A phenylalanine just past the end of a helix marks this site on dihydroneopterin aldolase from an unclassified Nitrosomonadales bacterium. The binder is an antibody Fv.

Target: MSNYIFLHGLQIKTKIGVPDFEREHYQNLHIDIDIELKKHSPFDSDDIDETLDYAQIEKIIVTIGDNHSYKLLESLGEEIVSTIKRQFAIKAIELKIAKNKILPSTDFVGVILKR

Starting Fv: VH: EVQLQESGPSLVKPSQTLSLTCSVTGDSNKRSARSWIRKFPGNKLEYMGYIKSADDAEYHPSLKSRISITRDTSKNQYYLQLNSVTTEDTATYYCASLVDGVWGAGTTVTVSS VL: DIVLTQSPATLSVTPGDSVSLSCRASQSVGVLLHWYQQKSHESPRLLIKYASTLASGIPSRFSGSGSGTDFTLSINSVETEDFGMYFCQQDKYDPFTFGGGTKLEIK

Predicted starting complex, target first:
């Protein structure tokens, strides 16, 4: 049985897309990330050193989002996931990146990376 | 704020094992990767490796046969062990936290008979 | 291994000059390129994280740009405390690597 840390509803502004016109203006991306902890985190322990600091996770995601030159959501997502896995002891990540209102009848269109 | 401090011998004989300790103080996340980096005479920096958990360490390929990085979470310490040293291992050794961008003060180790 | 090539090796300037330091990667590292300053007898200090994000406590005269293979650290109006060594570092691929450094010295 595994415990997870998550950030849901994180929004970043970035330039991304395959057609050049999509990258001329900032777009709002919606990010959900679930992180499976490698060891059981004791939720009955009030010790921040025994858990993952989700503020640092948010900062990594925002910083990469602000500074990338990728066209594809998958490429942006891969950099986010690989960076987090290098810097922290985690077992697995599920990352969802979505664009809002790209299609007339759909609220969100995006990608899910499981690593 | 996270603070790191190296400790260990300043002189090691060739063919012996260099052993260093990094003590971590301040509000550090125990799940964050911990690194060892060395600076050779002439200002060349080499990233030796890092450890994320007791069973999860990565090493520079040129050192892989003789390096070990371990940690003791209860003491908030992590360790470098470099076997079979030569005079070419003479360097200033740093421990560092990648996430925080913070380095220890460094400890100079001379390998000499 | 990813080779980071820094140029120039030495840059001699007068305080008040503006300078740019180059770091070129042998293959793309995305934005996982960081800049450090090291003064004599000190440990390295993080200046720029992720190519262009200024680290906490670093003066706004420092800035970074680039992605992929070509990166620049810029210092607007160099001050006397800025002289020293500057290193770029990548952490996209194992092993992590450093550039050879640029020495910023007084003219």
């Amino acid at each position: 049985m595994s415990n997870y840390i998550f950030l849901h509803g994180l929004q970043i502004k970035t330039k991304i897309g395959v057609p050049d016109f999509e990258r001329e203006h900032y777009q709002n991306l919606h990010i959900d990330i679930d992180i499976e902890l490698k060891k059981h985190s004791p939720f009955d322990s009030d010790d921040i050193d025994e858990t993952l600091d989700y503020a640092q996770i948010e900062k990594i995601i925002v910083t990469i989002g602000d500074n990338h030159s990728y066209k594809l959501l998958e490429s942006l997502g891969e950099e986010i996931v690989s960076t987090i896995k290098r810097q922290f002891a985690i077992k697995a990540i599920e990352l969802k990146i979505a664009k809002n209102k790209i299609l007339p009848s759909t609220d969100f269109v995006g990608v899910i990376l499981k690593r | 704020e996270v603070q790191l401090q190296e400790s260990g011998p300043s002189l090691v004989k060739p063919s012996q094992t260099l052993s260093l300790t990094c003590s971590v103080t301040g509000d550090s996340n125990k799940r964050s990767a911990r690194s060892w980096i060395r600076k050779f005479p002439g200002n060349k920096l080499e990233y030796m490796g890092y450890i994320k958990s007791a069973d999860d360490a990565e090493y520079h390929p040129s050192l892989k046969s003789r390096i070990s990085i371990t940690r003791d979470t209860s003491k908030n310490q992590y360790y470098l062990q470099l076997n079979s040293v030569t005079t070419e291992d003479t360097a200033t050794y740093y421990c560092a936290s990648l996430v925080d961008g913070v380095w220890g003060a460094g400890t100079t180790v001379t390998v000499s008979s | 291994d990813i080779v980071l090539t820094q140029s120039p090796a030495t840059l001699s300037v007068t305080p008040g000059d503006s300078v740019s330091l180059s770091c070129r990667a042998s293959q793309s590292v995305g934005v996982l390129l960081h800049w450090y300053q090291q003064k004599s007898h000190e440990s390295p200090r993080l200046l720029i994280k992720y190519a262009s994000t200024l680290a906490s406590g670093i003066p706004s005269r420092f800035s970074g740009s680039g992605s992929g293979t070509d990166f620049t650290l810029s210092i607007n109006s160099v001050e006397t405390e800025d002289f020293g060594m500057y290193f770029c570092q990548q952490d996209k691929y194992d092993p992590f690597t450093f550039g050879g450094g640029t020495k910023l010295e007084i003219k």

All structures and outcomes here come from computation, not experiment. Numbering is sequential along each chain; binder residues carry VH or VL, and the rest are the target's.

Initially, VH S32, VH K52 and VH V99 surround that phenylalanine, F88, while CDR-H1 forms backbone hydrogen bonds with Q87 and A89. VL covers the helical surface bearing T63, N67, E79 and R86.

The first design, VH R31P + VL V29A, replaces an arginine lying against L37, T51 and L52 and a valine grazing E79. The predicted complex is about as tight as the starting one, which remains the lead. Proline loses L37 but keeps T51, L52 and the backbone bond to A89, and VH K30 gains a salt bridge to D53. The arginine's charge looks dispensable.

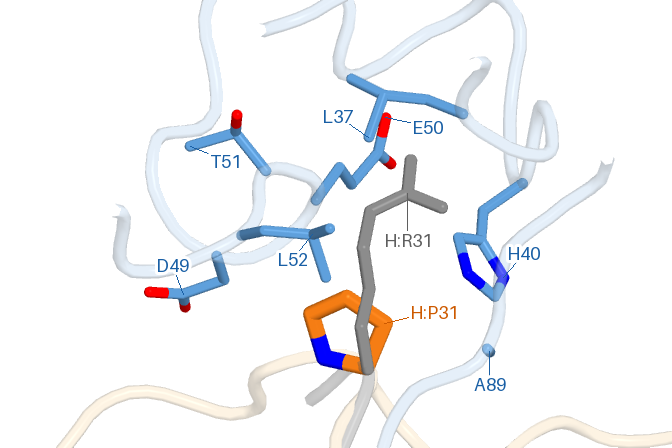
VH R31P near T51, L52 and A89, with the old side chain gray, the new orange and the target blue. Dashes in these pictures mark polar contacts in a single prediction; the text counts only contacts that most of the models share.

In VH N29E + VH S32G + VL D91E, the serine rests on F88, while the asparagine skims the loop around L52 and the aspartate skims R86 and Q87. Binding is expected to hold roughly steady, so none is kept. VH E29 reaches L52, F88 and the D53 backbone, and VL E91 bonds to R86 and Q87, but glycine nearly loses F88. Gains and losses may cancel.

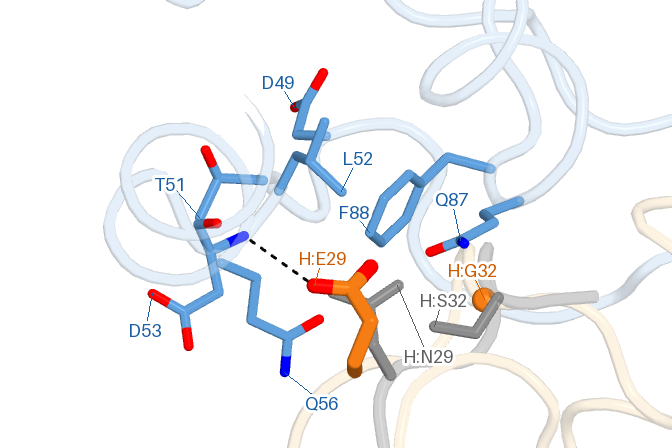
VH N29E + VH S32G beside L52, D53 and F88.

VH R31Y + VH S32V + VH V99L alters the arginine on L52 and two neighbours of F88. In predicted binding it outperforms the start, becoming the current lead. Tyrosine extends to E50 and A89 and bonds to the K38 backbone; valine and leucine both meet F88, with leucine trading Q87 for Q56. More nonpolar cover for the ring may help, though the contributions cannot be separated.

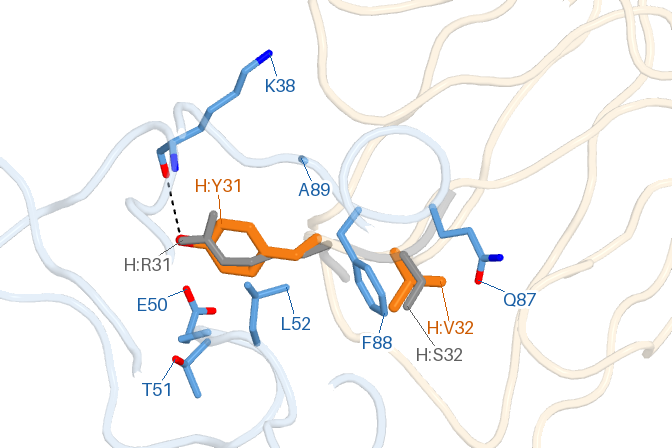
VH R31Y + VH S32V with K38, E50, L52 and F88.

VH K52R changes a lysine that bonds to the K85 backbone and lies along R86, F88 and A89. This is predicted to be a far weaker binder, and no reliable pose emerges. Lysine suits the free carbonyls at a helix end; perhaps the broader guanidinium cannot fit, despite its matching charge.

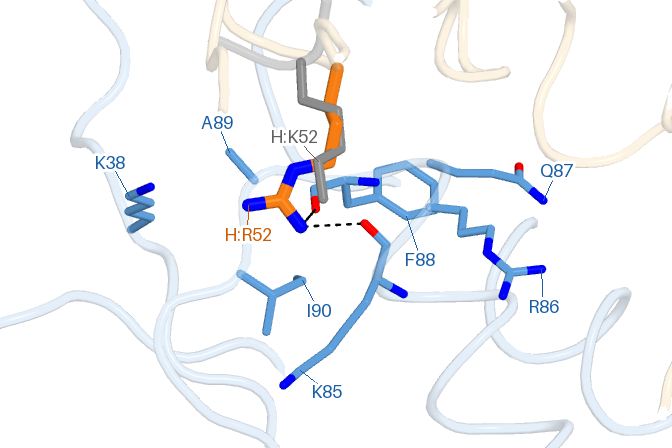
VH K52R near K85, R86, F88 and A89.

VH K52S shortens that same lysine at the K85 carbonyl. The modelled variant engages far less strongly than the current lead, again without a dependable pose. Serine presumably cannot reach, so both length and shape seem to matter.

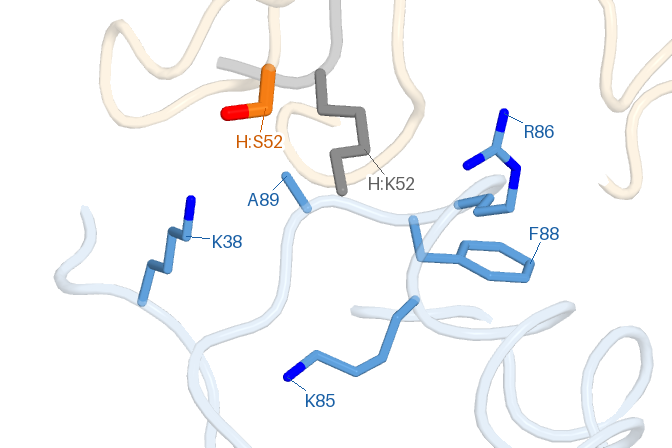
VH K52S near K85, F88 and A89.

Now take VH Y31G, removing the ring that spans L37, E50, T51, L52 and A89. Computed binding is weaker. Glycine retains only the backbone bond to A89, and neighbouring VH N29 and VH K30 lose their loop contacts. Lost packing and a floppier CDR-H1 are both plausible causes.

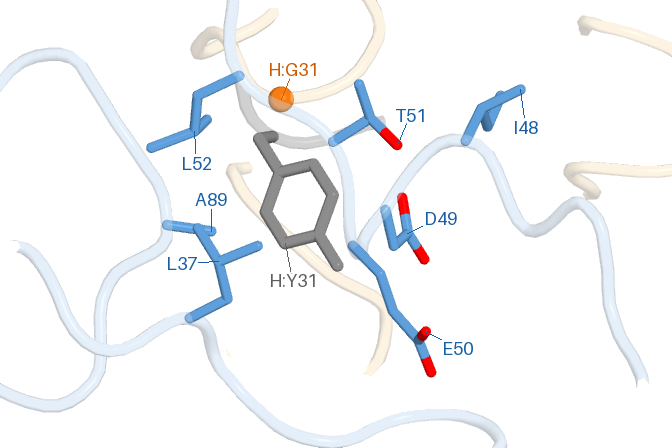
VH Y31G with L37, T51, L52 and A89.

VH Y31T + VH A33L replaces the same ring, along with an alanine that touches Q87 and pairs with its backbone. The predicted complex is tighter, making this the current lead. Threonine touches E50 and bonds to the T51 and A89 backbones, while leucine preserves the Q87 contacts. Hydrogen bonds also appear from VH D100 to Q56 and VL D91 to Q87. An aromatic ring thus seems unnecessary, although leucine could be compensating for its loss.

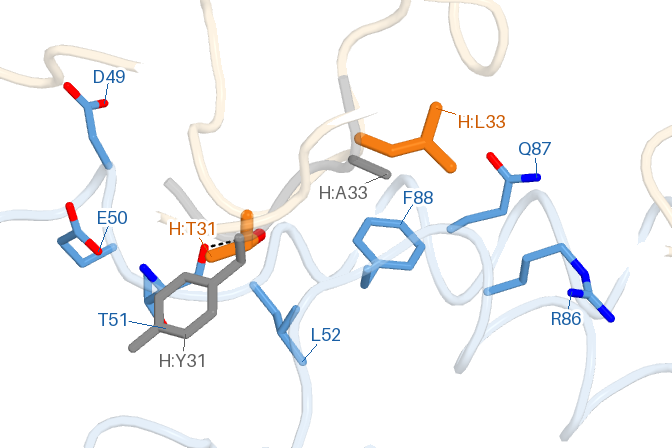
VH Y31T + VH A33L beside E50, T51 and Q87.

VL L32I moves the branch point of a side chain resting on E79. With it, the hold is expected to tighten, and it is carried forward. Isoleucine still meets E79, while VL Y50 gains T83 and a backbone bond to N67, and VH D100 loses its bond to Q56. The new shape may seat VL better against the helices.

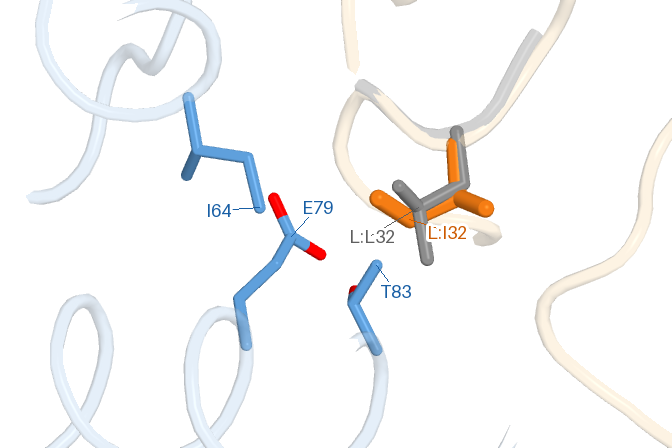
VL L32I among I64, E79 and T83.

VH V32A + VH L99P + VL D94E changes the valine on F88, the leucine on I60 and F88, and an aspartate salt-bridged to R86. Its predicted binding falls far below the current lead's, with no trustworthy pose. I suspect the thinner cover over F88, though proline could also distort CDR-H3.

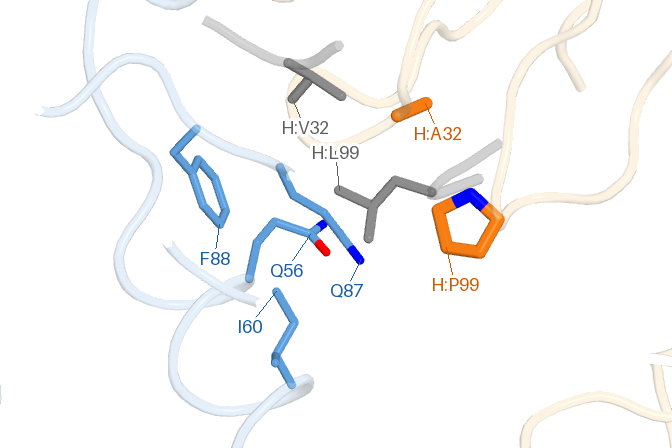
VH L99P + VH V32A around I60 and F88.

In VH S53G + VH D56S + VL D91T, the serine brushes K38 and A89, VH D56 pairs with K38, and VL D91 bonds to Q87. The prediction is a weaker binder. The salt bridge and Q87 bond both vanish, probably outweighing new backbone bonds elsewhere in VH.

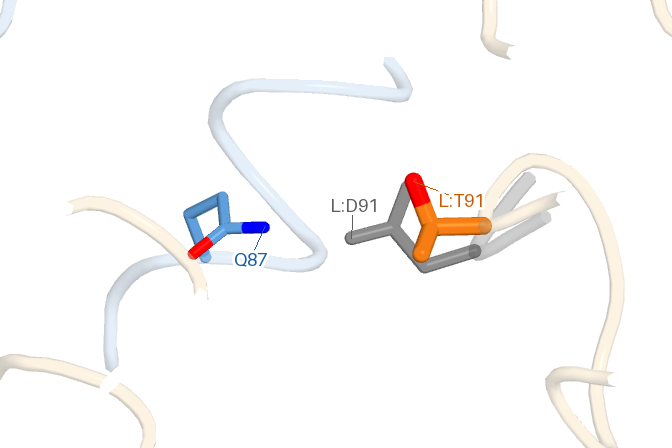
VL D91T beside Q87.

VH L33Y + VH S53N + VL G30E enlarges the leucine on Q87, the serine near K38, and a glycine at the edge of Y70 and E79. The modelled Fv engages far less strongly and has no convincing placement. Tyrosine might crowd the backbone pairing at Q87, but there are no reliable contacts to confirm that.

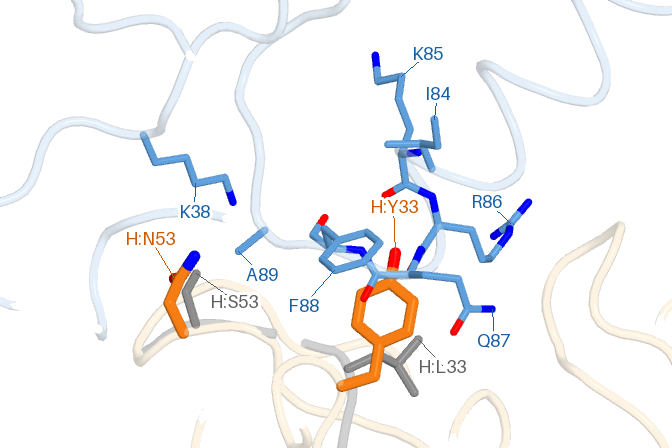
VH S53N + VH L33Y laid onto the earlier design's pose, near K38, Q87 and A89.

Consider VH T31Y + VL V31P + VL I32Q. The threonine lies on E50, T51 and L52; the valine touches N67 and bonds through its backbone to E79, which the isoleucine also contacts. Computed binding is far weaker. Tyrosine adds packing on A89 and glutamine bonds to E79 and T83, but proline, lacking an amide hydrogen, loses the E79 bond. Since tyrosine served in an earlier lead, suspicion falls on the VL pair.

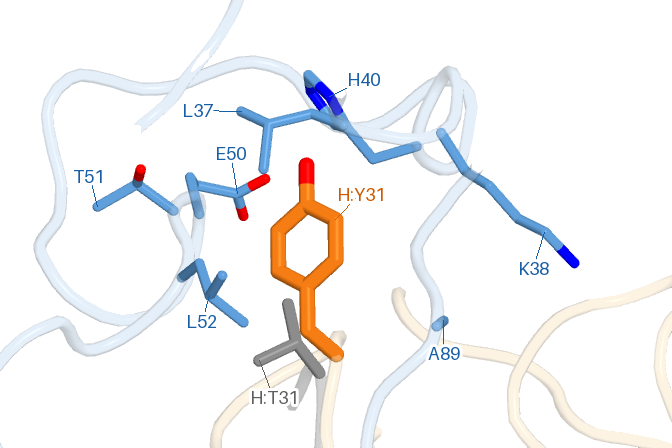
VH T31Y with E50, T51, L52 and A89.

VH K30S + VL D91G + VL Y93L replaces a lysine against D49, the aspartate bonded to Q87 and a tyrosine grazing R86. The predicted complex is looser. Serine bonds to the D49 backbone and leucine stays peripheral, but the Q87 bond goes and VH T31 slips off E50 and L52. Losing VL D91 again accompanies a decline, which is suggestive without isolating it.

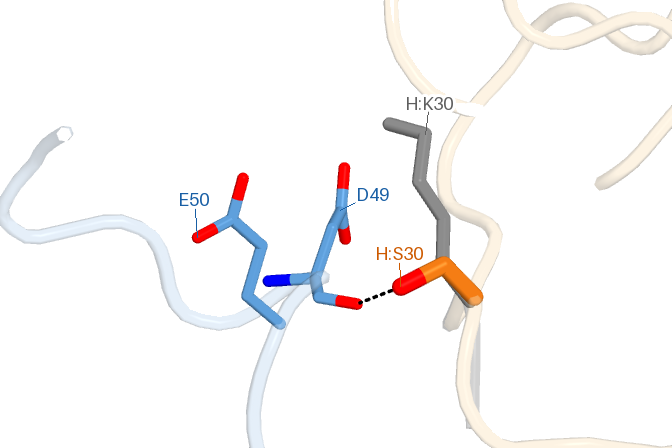
VH K30S beside D49 and E50.

VL S52A removes the hydroxyl from a serine that scarcely reaches N67. The grip is expected to tighten, and this becomes the current lead. Alanine settles against N67, and VH D100 regains its bond to Q56. A methyl probably costs less to bury than a hydroxyl with no partner on the target.

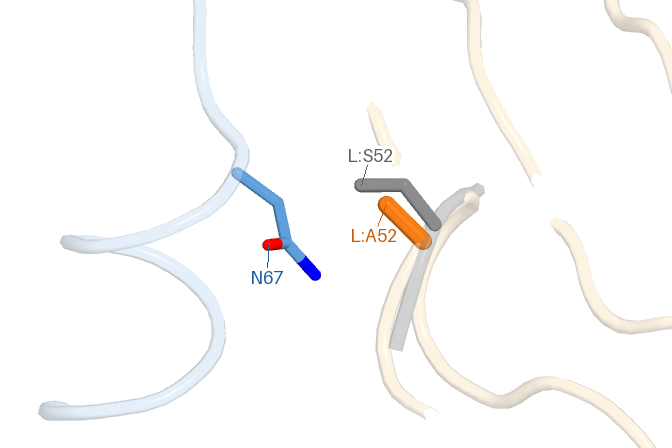
VL S52A beside N67.

VH K52Y + VH S53R replaces the lysine, now bonded to the K85 and R86 backbones, and a serine bonded to K38. In predicted binding it greatly underperforms the current lead, and its pose is unresolved. Tyrosine probably cannot mimic lysine at the helix end, and arginine may repel K38.

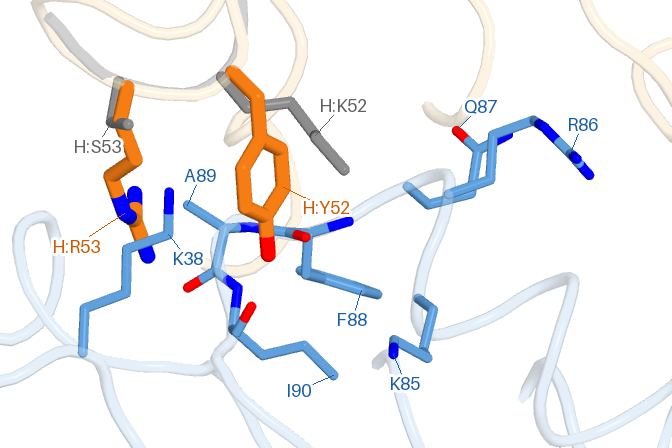
VH K52Y + VH S53R laid onto the earlier design's pose, near K38, K85 and R86.

The best design, predicted to bind far better than the start, carries VH R31T + VH S32V + VH A33L + VH V99L + VL L32I + VL S52A.

Final Fv: VH: EVQLQESGPSLVKPSQTLSLTCSVTGDSNKTVLRSWIRKFPGNKLEYMGYIKSADDAEYHPSLKSRISITRDTSKNQYYLQLNSVTTEDTATYYCASLLDGVWGAGTTVTVSS VL: DIVLTQSPATLSVTPGDSVSLSCRASQSVGVILHWYQQKSHESPRLLIKYAATLASGIPSRFSGSGSGTDFTLSINSVETEDFGMYFCQQDKYDPFTFGGGTKLEIK

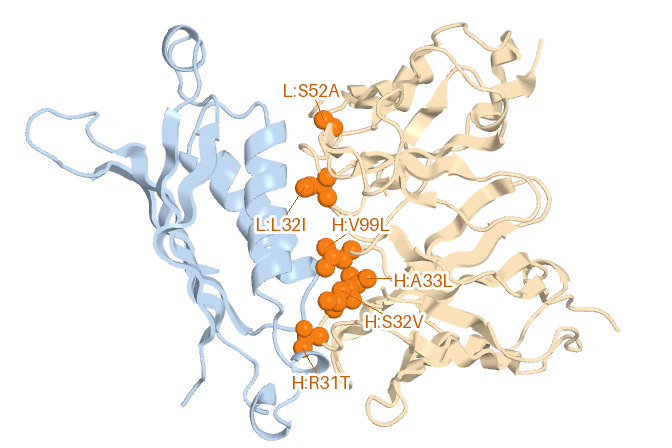
The final complex, target pale blue and binder pale orange, with side chains that differ from the start as orange spheres.

The predictions favor aliphatic side chains at VH 32, VH 33 and VH 99 around Q87 and F88, with the CDR-H1 backbone paired to Q87 and A89. They favor lysine at VH 52, facing the helix-end carbonyls, over every replacement tried. VH 31 accepts varied side chains, but glycine is costly. In VL they prefer isoleucine at 32 against I64 and E79, and alanine at 52 against N67.

More tentatively, since the evidence comes from combined substitutions, they favor acids at VH 56 for K38 and VL 91 for Q87. On the same footing, they argue against proline at VL 31 or VH 99, glutamine at VL 32, tyrosine at VH 33 and larger residues at VH 53.